Q: An arginine sits beside a run of hydrophobic residues on one helix of the target, a MarR family DNA-binding transcriptional regulator from Hyphomicrobiales. How does this 65-residue minibinder meet it and the surrounding site?

The target sequence: MTEKPSEIQIGYLIFEVSKLIRRQFEEEAKSLGLTLQQSRVMGFLQRHPAGQSQSSIAREIDSDPMTLSGILDRLEKRDLVERSPDPQDSRAKLVTLTSEGVSLFVKARALADGIGKRLHDRALCRLDEDQLDALLLGLTSIRDELSTTSPDQRDQVK

The starting binder: SIKMNGTVVMLLLIRALEVSAMMFRKSGADLELAEKNEKEARIWRFFYGDEFKEFQKEIQRQYGN

Computed backbone of the complex, before any changes:
């Protein structure tokens, strides 16, 4: 009888939870006409109201340029983003959210927070405060150990 | 202690994804899953932005060494 180490079992479980949450968000965001990728682009732009180049957006959201171009075209057609010339690079354009884009992202953010609230109310309510503290301590202790003591991390950085 | 609400649950998910990816990279057991969990964490980090940064500081303050 072979069991996976508990850290690997936790990692698979967290991935499965993330997939379920992402699927739930994608389903609910249909009411706003938004995909998750569109919502991510809008969230990034909201934090950069002066604008971002298309190449900067692609790099930050880990998207290939053709895919991002299609996302931006669809958002622009809906009047959710604007493109304007980049004063620092005349061959590039800066992308910003419109006021309508900001308003719609607020609704998308509320959907994500609502999923979190239902998870809190229906699942995490089974844990008392000491158990929630133990979870947070455990995650932080693992991160601290993995971040500060491994010679292998230095070798990987090169 | 941290006050739990819907936003904090989502922030905790991001944290858990990052820690799990670090665990897989250290063990070498499943680098493809590590990359998937890193990608999942980035999906939500850029959605939540500075709130996640403040959450990390508070968690480190309360539970770090």
């Amino acid at each position: 009888m072979t069991e996976k180490p508990s850290e690997i079992q936790i990692g698979y479980l967290i991935f499965e939870v993330s997939k379920l949450i992402r699927r739930q968000f994608e389903e609910e965001a249909k009411s706003l006409g938004l995909t998750l990728q569109q919502s991510r682009v809008m969230g990034f732009l909201q934090r950069h109201p002066a604008g971002q180049s298309q190449s900067s957006i692609a790099r930050e959201i880990d998207s290939d340029p053709m895919t991002l171009s299609g996302i931006l075209d669809r958002l622009e057609k809906r009047d959710l983003v604007e493109r304007s010339p980049d004063p620092q690079d005349s061959r590039a354009k800066l992308v910003t959210l419109t006021s309508e884009g900001v308003s719609l992202f607020v609704k998308a953010r509320a959907l994500a927070d609502g999923i979190g609230k239902r998870l809190h109310d229906r699942a995490l309510c089974r844990l008392d405060e000491d158990q929630l503290d133990a979870l947070l301590l455990g995650l932080t202790s693992i991160r601290d150990e993995l971040s500060t003591t491994s010679p292998d991390q230095r070798d990987q950085v090169k | 202690s941290i006050k739990m609400n819907g936003t904090v649950v989502m922030l905790l998910l991001i944290r858990a994804l990052e820690v799990s990816a670090m665990m897989f990279r250290k063990s070498g057991a499943d680098l493809e899953l590590a990359e998937k969990n890193e990608k999942e964490a980035r999906i939500w980090r850029f959605f939540y932005g500075d709130e996640f940064k403040e959450f990390q500081k508070e968690i480190q303050r309360q539970y770090g060494n």

A: That residue is the target's Arg143. The binder's first helix passes it and lies against hydrophobic target residues such as Ile14, Leu119 and Leu139. Its second helix brings aromatic and acidic side chains to the region around the target's Phe25 and Arg109. All structures and binding effects discussed here are inferred by computation, not observed in experiments. Each mutant is compared with the parent sequence, meaning the best design up to that point.

Q: What does Leu13Lys do in the binder's first helix?

A: It is predicted to be harmless, leaving the parent sequence in place. Leucine rests against the target's Ser18 and Ile21, and so does lysine, whose long hydrocarbon stem can probably stand in for it.

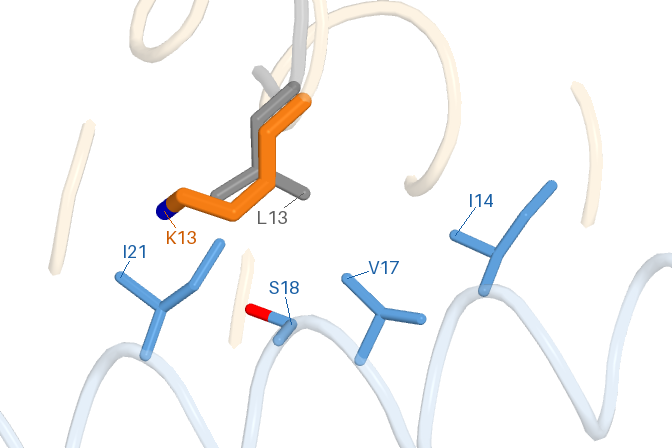
Leu13Lys, with the old side chain in gray, the new one in orange, and target residues Ile14, Val17, Ser18 and Ile21 in blue. These views use one predicted model apiece and draw its polar contacts as dashes; the discussion ignores those that don't recur across predictions.

Q: And Tyr48Glu, in the second helix?

A: This mutation is predicted to be harmful. Tyrosine lies against the target's Arg109 and hydrogen-bonds to its Asp113, whereas glutamate finds no lasting partner. Losing the ring and bringing a negative charge near an aspartate may both contribute.

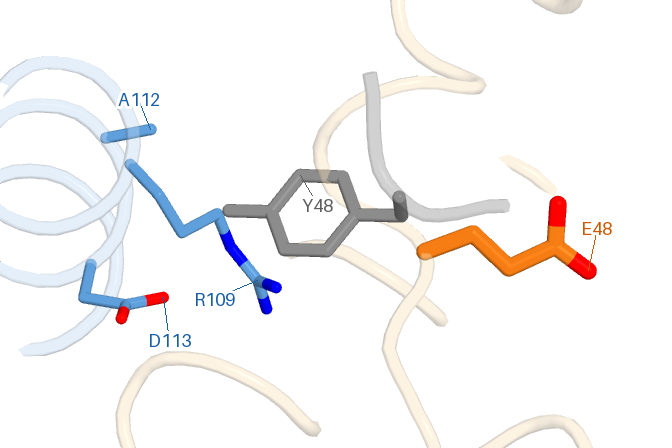
Tyr48Glu with the target's Arg109, Ala112 and Asp113.

Q: How does Leu13Ser fare?

A: It comes out as harmless in the predictions, with no advantage either. Serine gives up leucine's contact with the target's Ser18 and only grazes its Ile21. Since lysine is tolerated too, packing at this position seems to matter little.

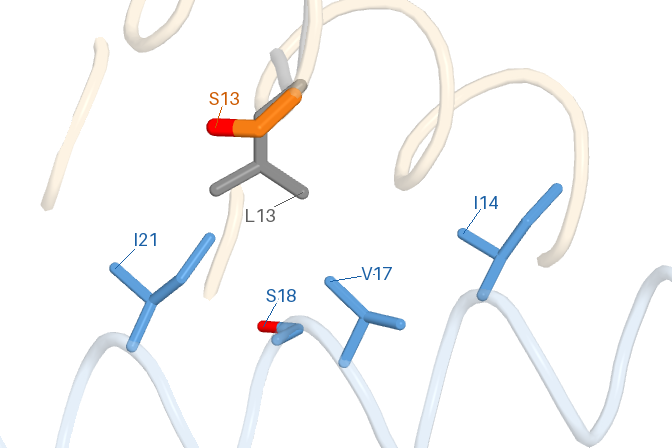
Leu13Ser with the target's Ile14, Val17, Ser18 and Ile21.

Q: What about Leu12Arg, one position earlier?

A: The predicted effect is harmful. Leucine lightly touches the target's Leu135, Leu136 and Leu139, while arginine holds no stable contact, and the binder's Ser1 and Ile2 lose their partners too. A charged group probably suits this oily patch poorly.

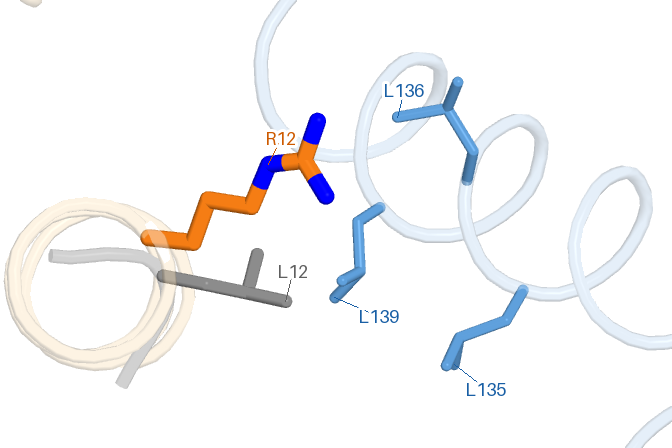
Leu12Arg with the target's Leu135, Leu136 and Leu139.

Q: What happens with Glu51Trp in the second helix?

A: It is predicted to be harmful. Glutamate forms a salt bridge with the target's Arg109. Tryptophan loses it and merely brushes the target's Thr140 and Arg143, in another part of the site, which suggests that the modelled binder has shifted.

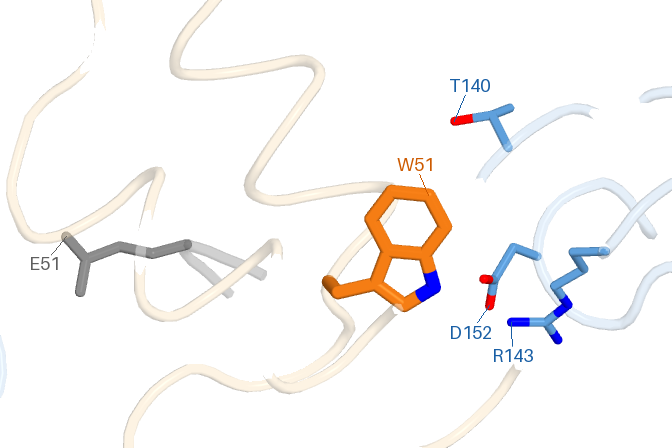
Glu51Trp, with the old binder laid onto the new pose, and the target's Thr140, Arg143 and Asp152.

Q: And Arg45Leu, on the same helix?

A: This one is predicted to be helpful, and the mutant becomes the parent sequence. Arginine has no settled target contact and leucine only skims the target's Arg47, so direct contacts explain little. Removing a positive charge near that arginine may help the helix settle. Nearby, the binder's Trp44 gains a hydrogen bond to target Ser18, and binder Phe46 gains packing against target Arg40 and Ile61.

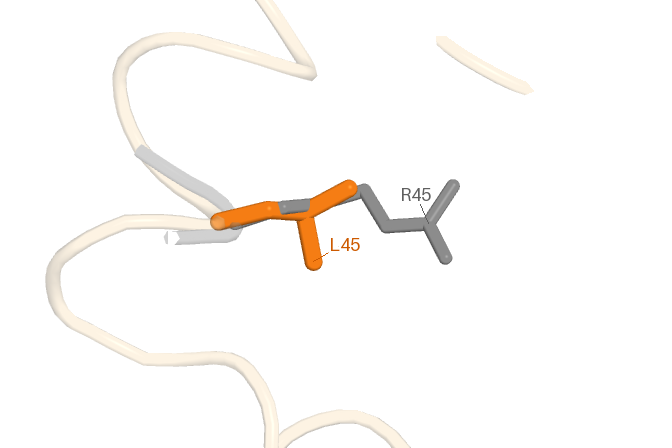
Arg45Leu, with no target residue near enough to be drawn.

Q: What does adding a hydroxyl through Phe47Tyr do?

A: It is expected to be harmful. Phenylalanine nestles among the target's Phe25, Leu36, Ser39, Phe105 and Arg109. Tyrosine hydrogen-bonds to that serine and reaches the target's Ala108, but loses the leucine contact. The new bond may not repay the cost of burying a polar group in a largely hydrophobic pocket.

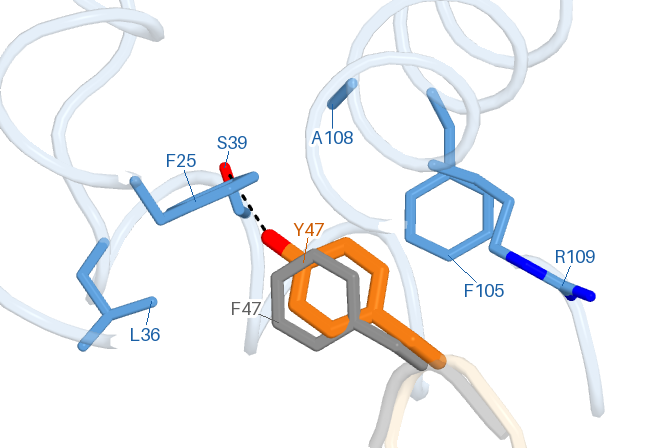
Phe47Tyr with the target's Phe25, Leu36, Ser39, Phe105, Ala108 and Arg109.

Q: How about Val9Asn in the first helix?

A: The predictions mark it as harmful. Valine fits against the target's Gly116, Leu119, His120 and Leu124. Asparagine keeps only the glycine, hydrogen-bonding to its backbone, which appears a poor exchange for the hydrophobic packing.

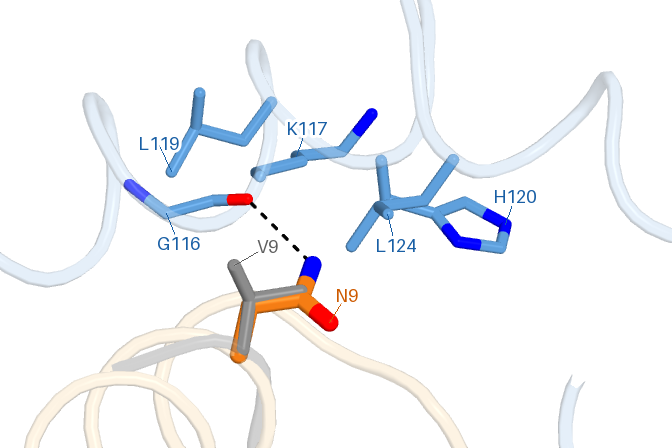
Val9Asn with the target's Gly116, Lys117, Leu119, His120 and Leu124.

Q: Does Lys26Arg make a difference?

A: It is predicted to be harmless, and the parent sequence stays. Near the end of the first helix, either long, positive side chain leans on the target's Leu146, with no contacts changing elsewhere.

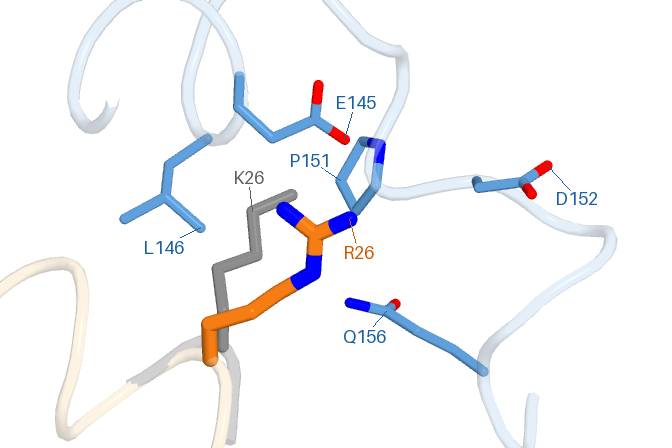
Lys26Arg with the target's Glu145, Leu146, Pro151, Asp152 and Gln156.

Q: What follows from Glu51Gln?

A: The computed effect is harmless, though no improvement. The salt bridge to the target's Arg109 becomes a hydrogen bond. Set beside the tryptophan mutant, this suggests that a modestly sized polar partner is enough here, charged or not.

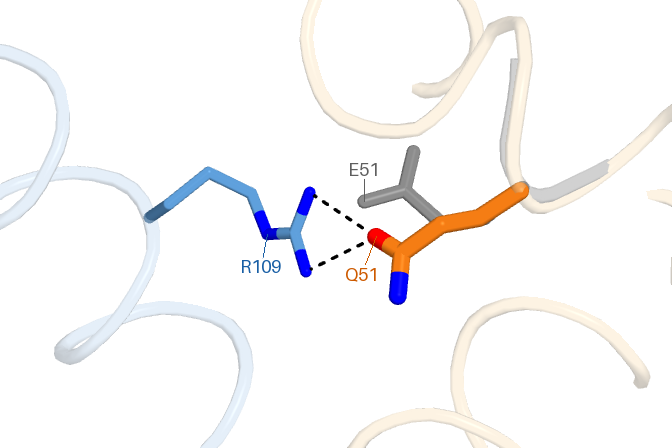
Glu51Gln with the target's Arg109.

Q: And Gln56Arg, further along the second helix?

A: That mutation is also predicted to be harmless. Glutamine hardly reaches the target's Arg143, and arginine puts a like charge close to it. Repulsion might be expected, so the contacts do not explain the tolerance.

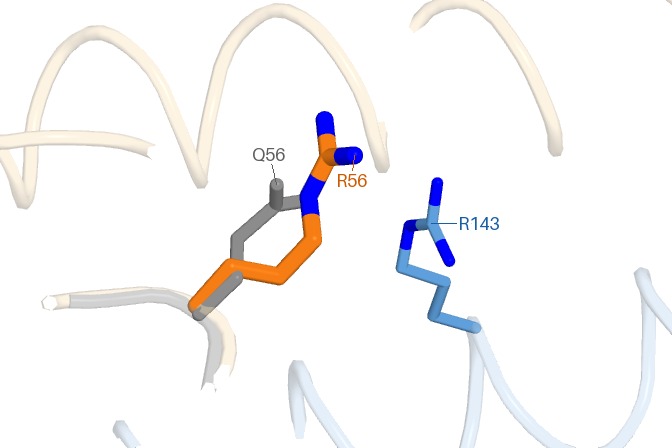
Gln56Arg with the target's Arg143.

Q: What does Met4Trp do in the binder's opening loop?

A: It is predicted to be harmless, with no net gain. Methionine touches the target's His120; tryptophan also reaches its Leu132 and Leu136 and hydrogen-bonds to its Asp133. However, the binder's Tyr63 loses packing against target Asp133 and Leu136, so gains and losses may cancel.

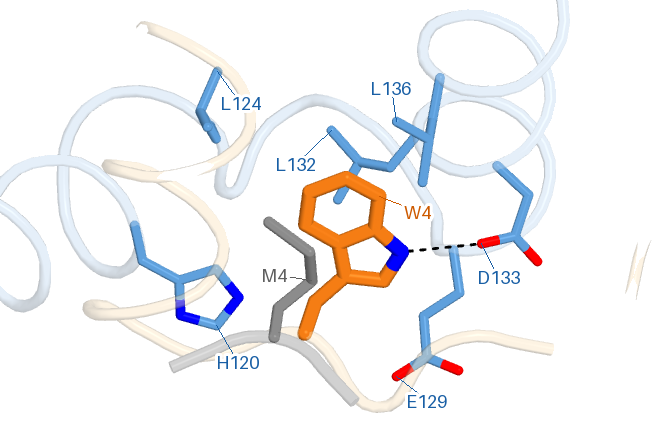
Met4Trp with the target's His120, Leu124, Glu129, Leu132, Asp133 and Leu136.

Q: And Ser1Ala, at the tip of that loop?

A: Harmless is the prediction here as well. Serine hydrogen-bonds to the target's Glu129, while alanine makes only glancing contact with its Glu129 and Asp133. A bond at a chain end, where motion and water compete with it, is probably worth little.

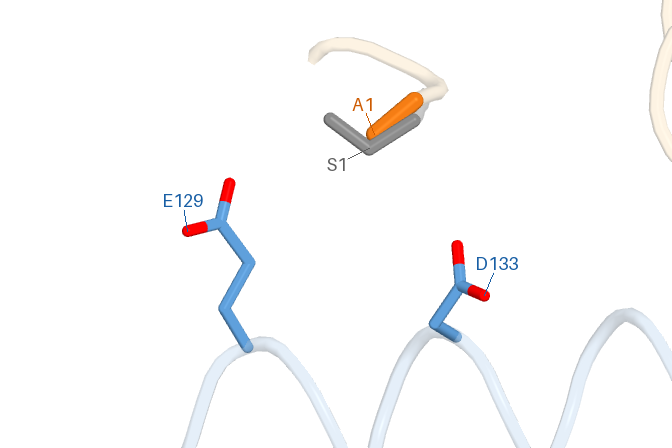
Ser1Ala with the target's Glu129 and Asp133.

Q: What comes of reversing a charge in the first helix with Arg15Glu?

A: The reversal is predicted to be helpful, and it joins Arg45Leu in the parent sequence. The binder's arginine touches the target's Leu139 and hydrogen-bonds to its Thr140, but sits close to its positive Arg143. Glutamate keeps the leucine contact, loses the hydrogen bond and forms a salt bridge with target Arg143. Turning repulsion into attraction is the likely benefit.

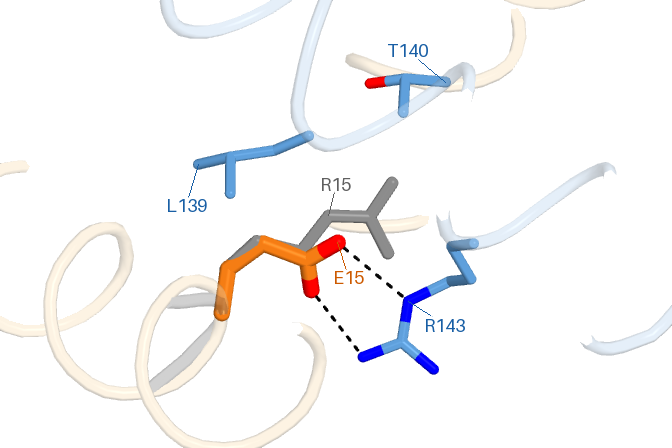
Arg15Glu with the target's Leu139, Thr140 and Arg143.

Q: How does Phe24Leu fare, later in that helix?

A: It is predicted to be helpful and is carried forward. Phenylalanine contacts the target's Glu7, Ile8 and Gly11, and leucine keeps all but the glycine. The binder's Ser27 gains a hydrogen bond to target Glu7, and binder Ala29 settles against target Glu7 and Ile8, although some other contacts go. The smaller side chain may let the adjoining loop approach more closely.

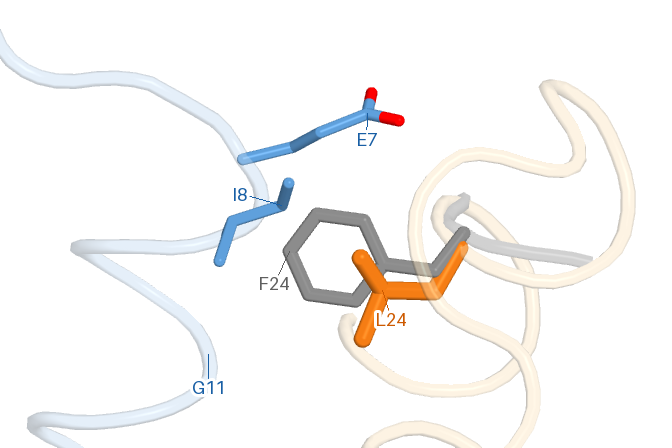
Phe24Leu with the target's Glu7, Ile8 and Gly11.

Q: And Leu17Phe, in the middle of that helix?

A: This mutation is predicted to be harmful. Both side chains lie against the target's Ile14 and Ser18, but with phenylalanine the binder's Met10, Leu13 and Ala16 lose contact with target Ile21, Ser18 and Ile14, respectively. The larger ring may prop the helix away from the surface.

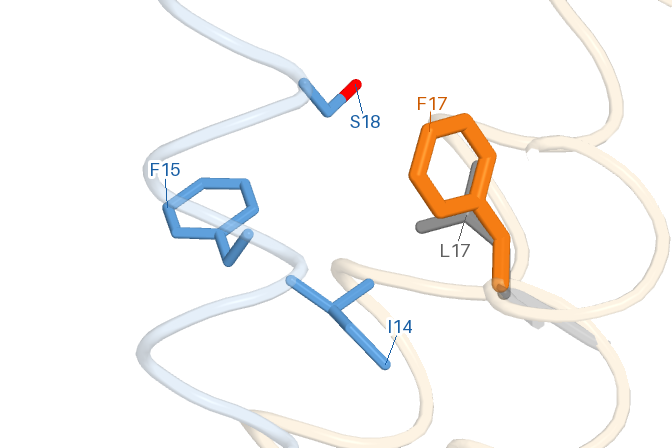
Leu17Phe with the target's Ile14, Phe15 and Ser18.

Q: Which design is best overall?

A: The one combining Arg45Leu, Arg15Glu and Phe24Leu. It is predicted to be far better than the starting binder, and its interface is modelled with confidence.

Its sequence is: SIKMNGTVVMLLLIEALEVSAMMLRKSGADLELAEKNEKEARIWLFFYGDEFKEFQKEIQRQYGN

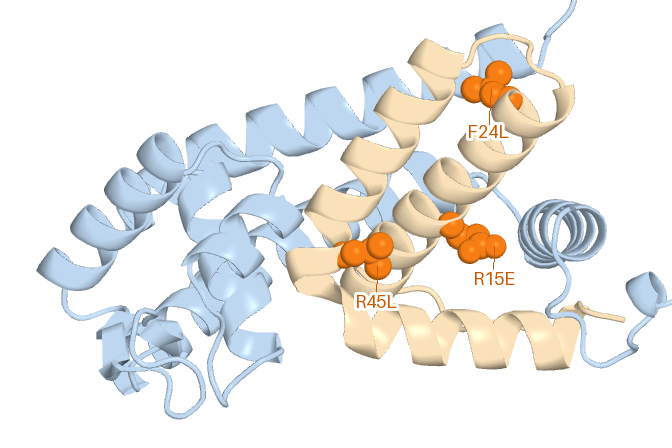
The whole final complex, with the target in pale blue, the binder in pale orange, and the side chains changed by Arg15Glu, Phe24Leu and Arg45Leu as orange spheres.

Q: So what does this target want from a binder?

A: Along the binder's first helix, the predictions favor hydrophobic side chains of moderate size: Val9 and Leu12 against the target's leucine-rich surface, Leu17 against its Ile14, and Leu24 against its Ile8. They also favor glutamate at binder position 15, facing the target's Arg143.

On the second helix, they favor the binder's Phe47 in the hydrophobic pocket, its Tyr48 bonding to target Asp113, glutamate or glutamine at position 51 to meet target Arg109, and leucine over arginine at position 45. Binder positions 1, 4, 13, 26 and 56 tolerate the mutations tried.

The predictions argue against polar or charged replacements at binder positions 9, 12 and 47, an acid at 48, arginine at 15, and bulky rings at 17, 24 and 51. An added hydrogen bond seems a poor bargain wherever it costs snug hydrophobic packing.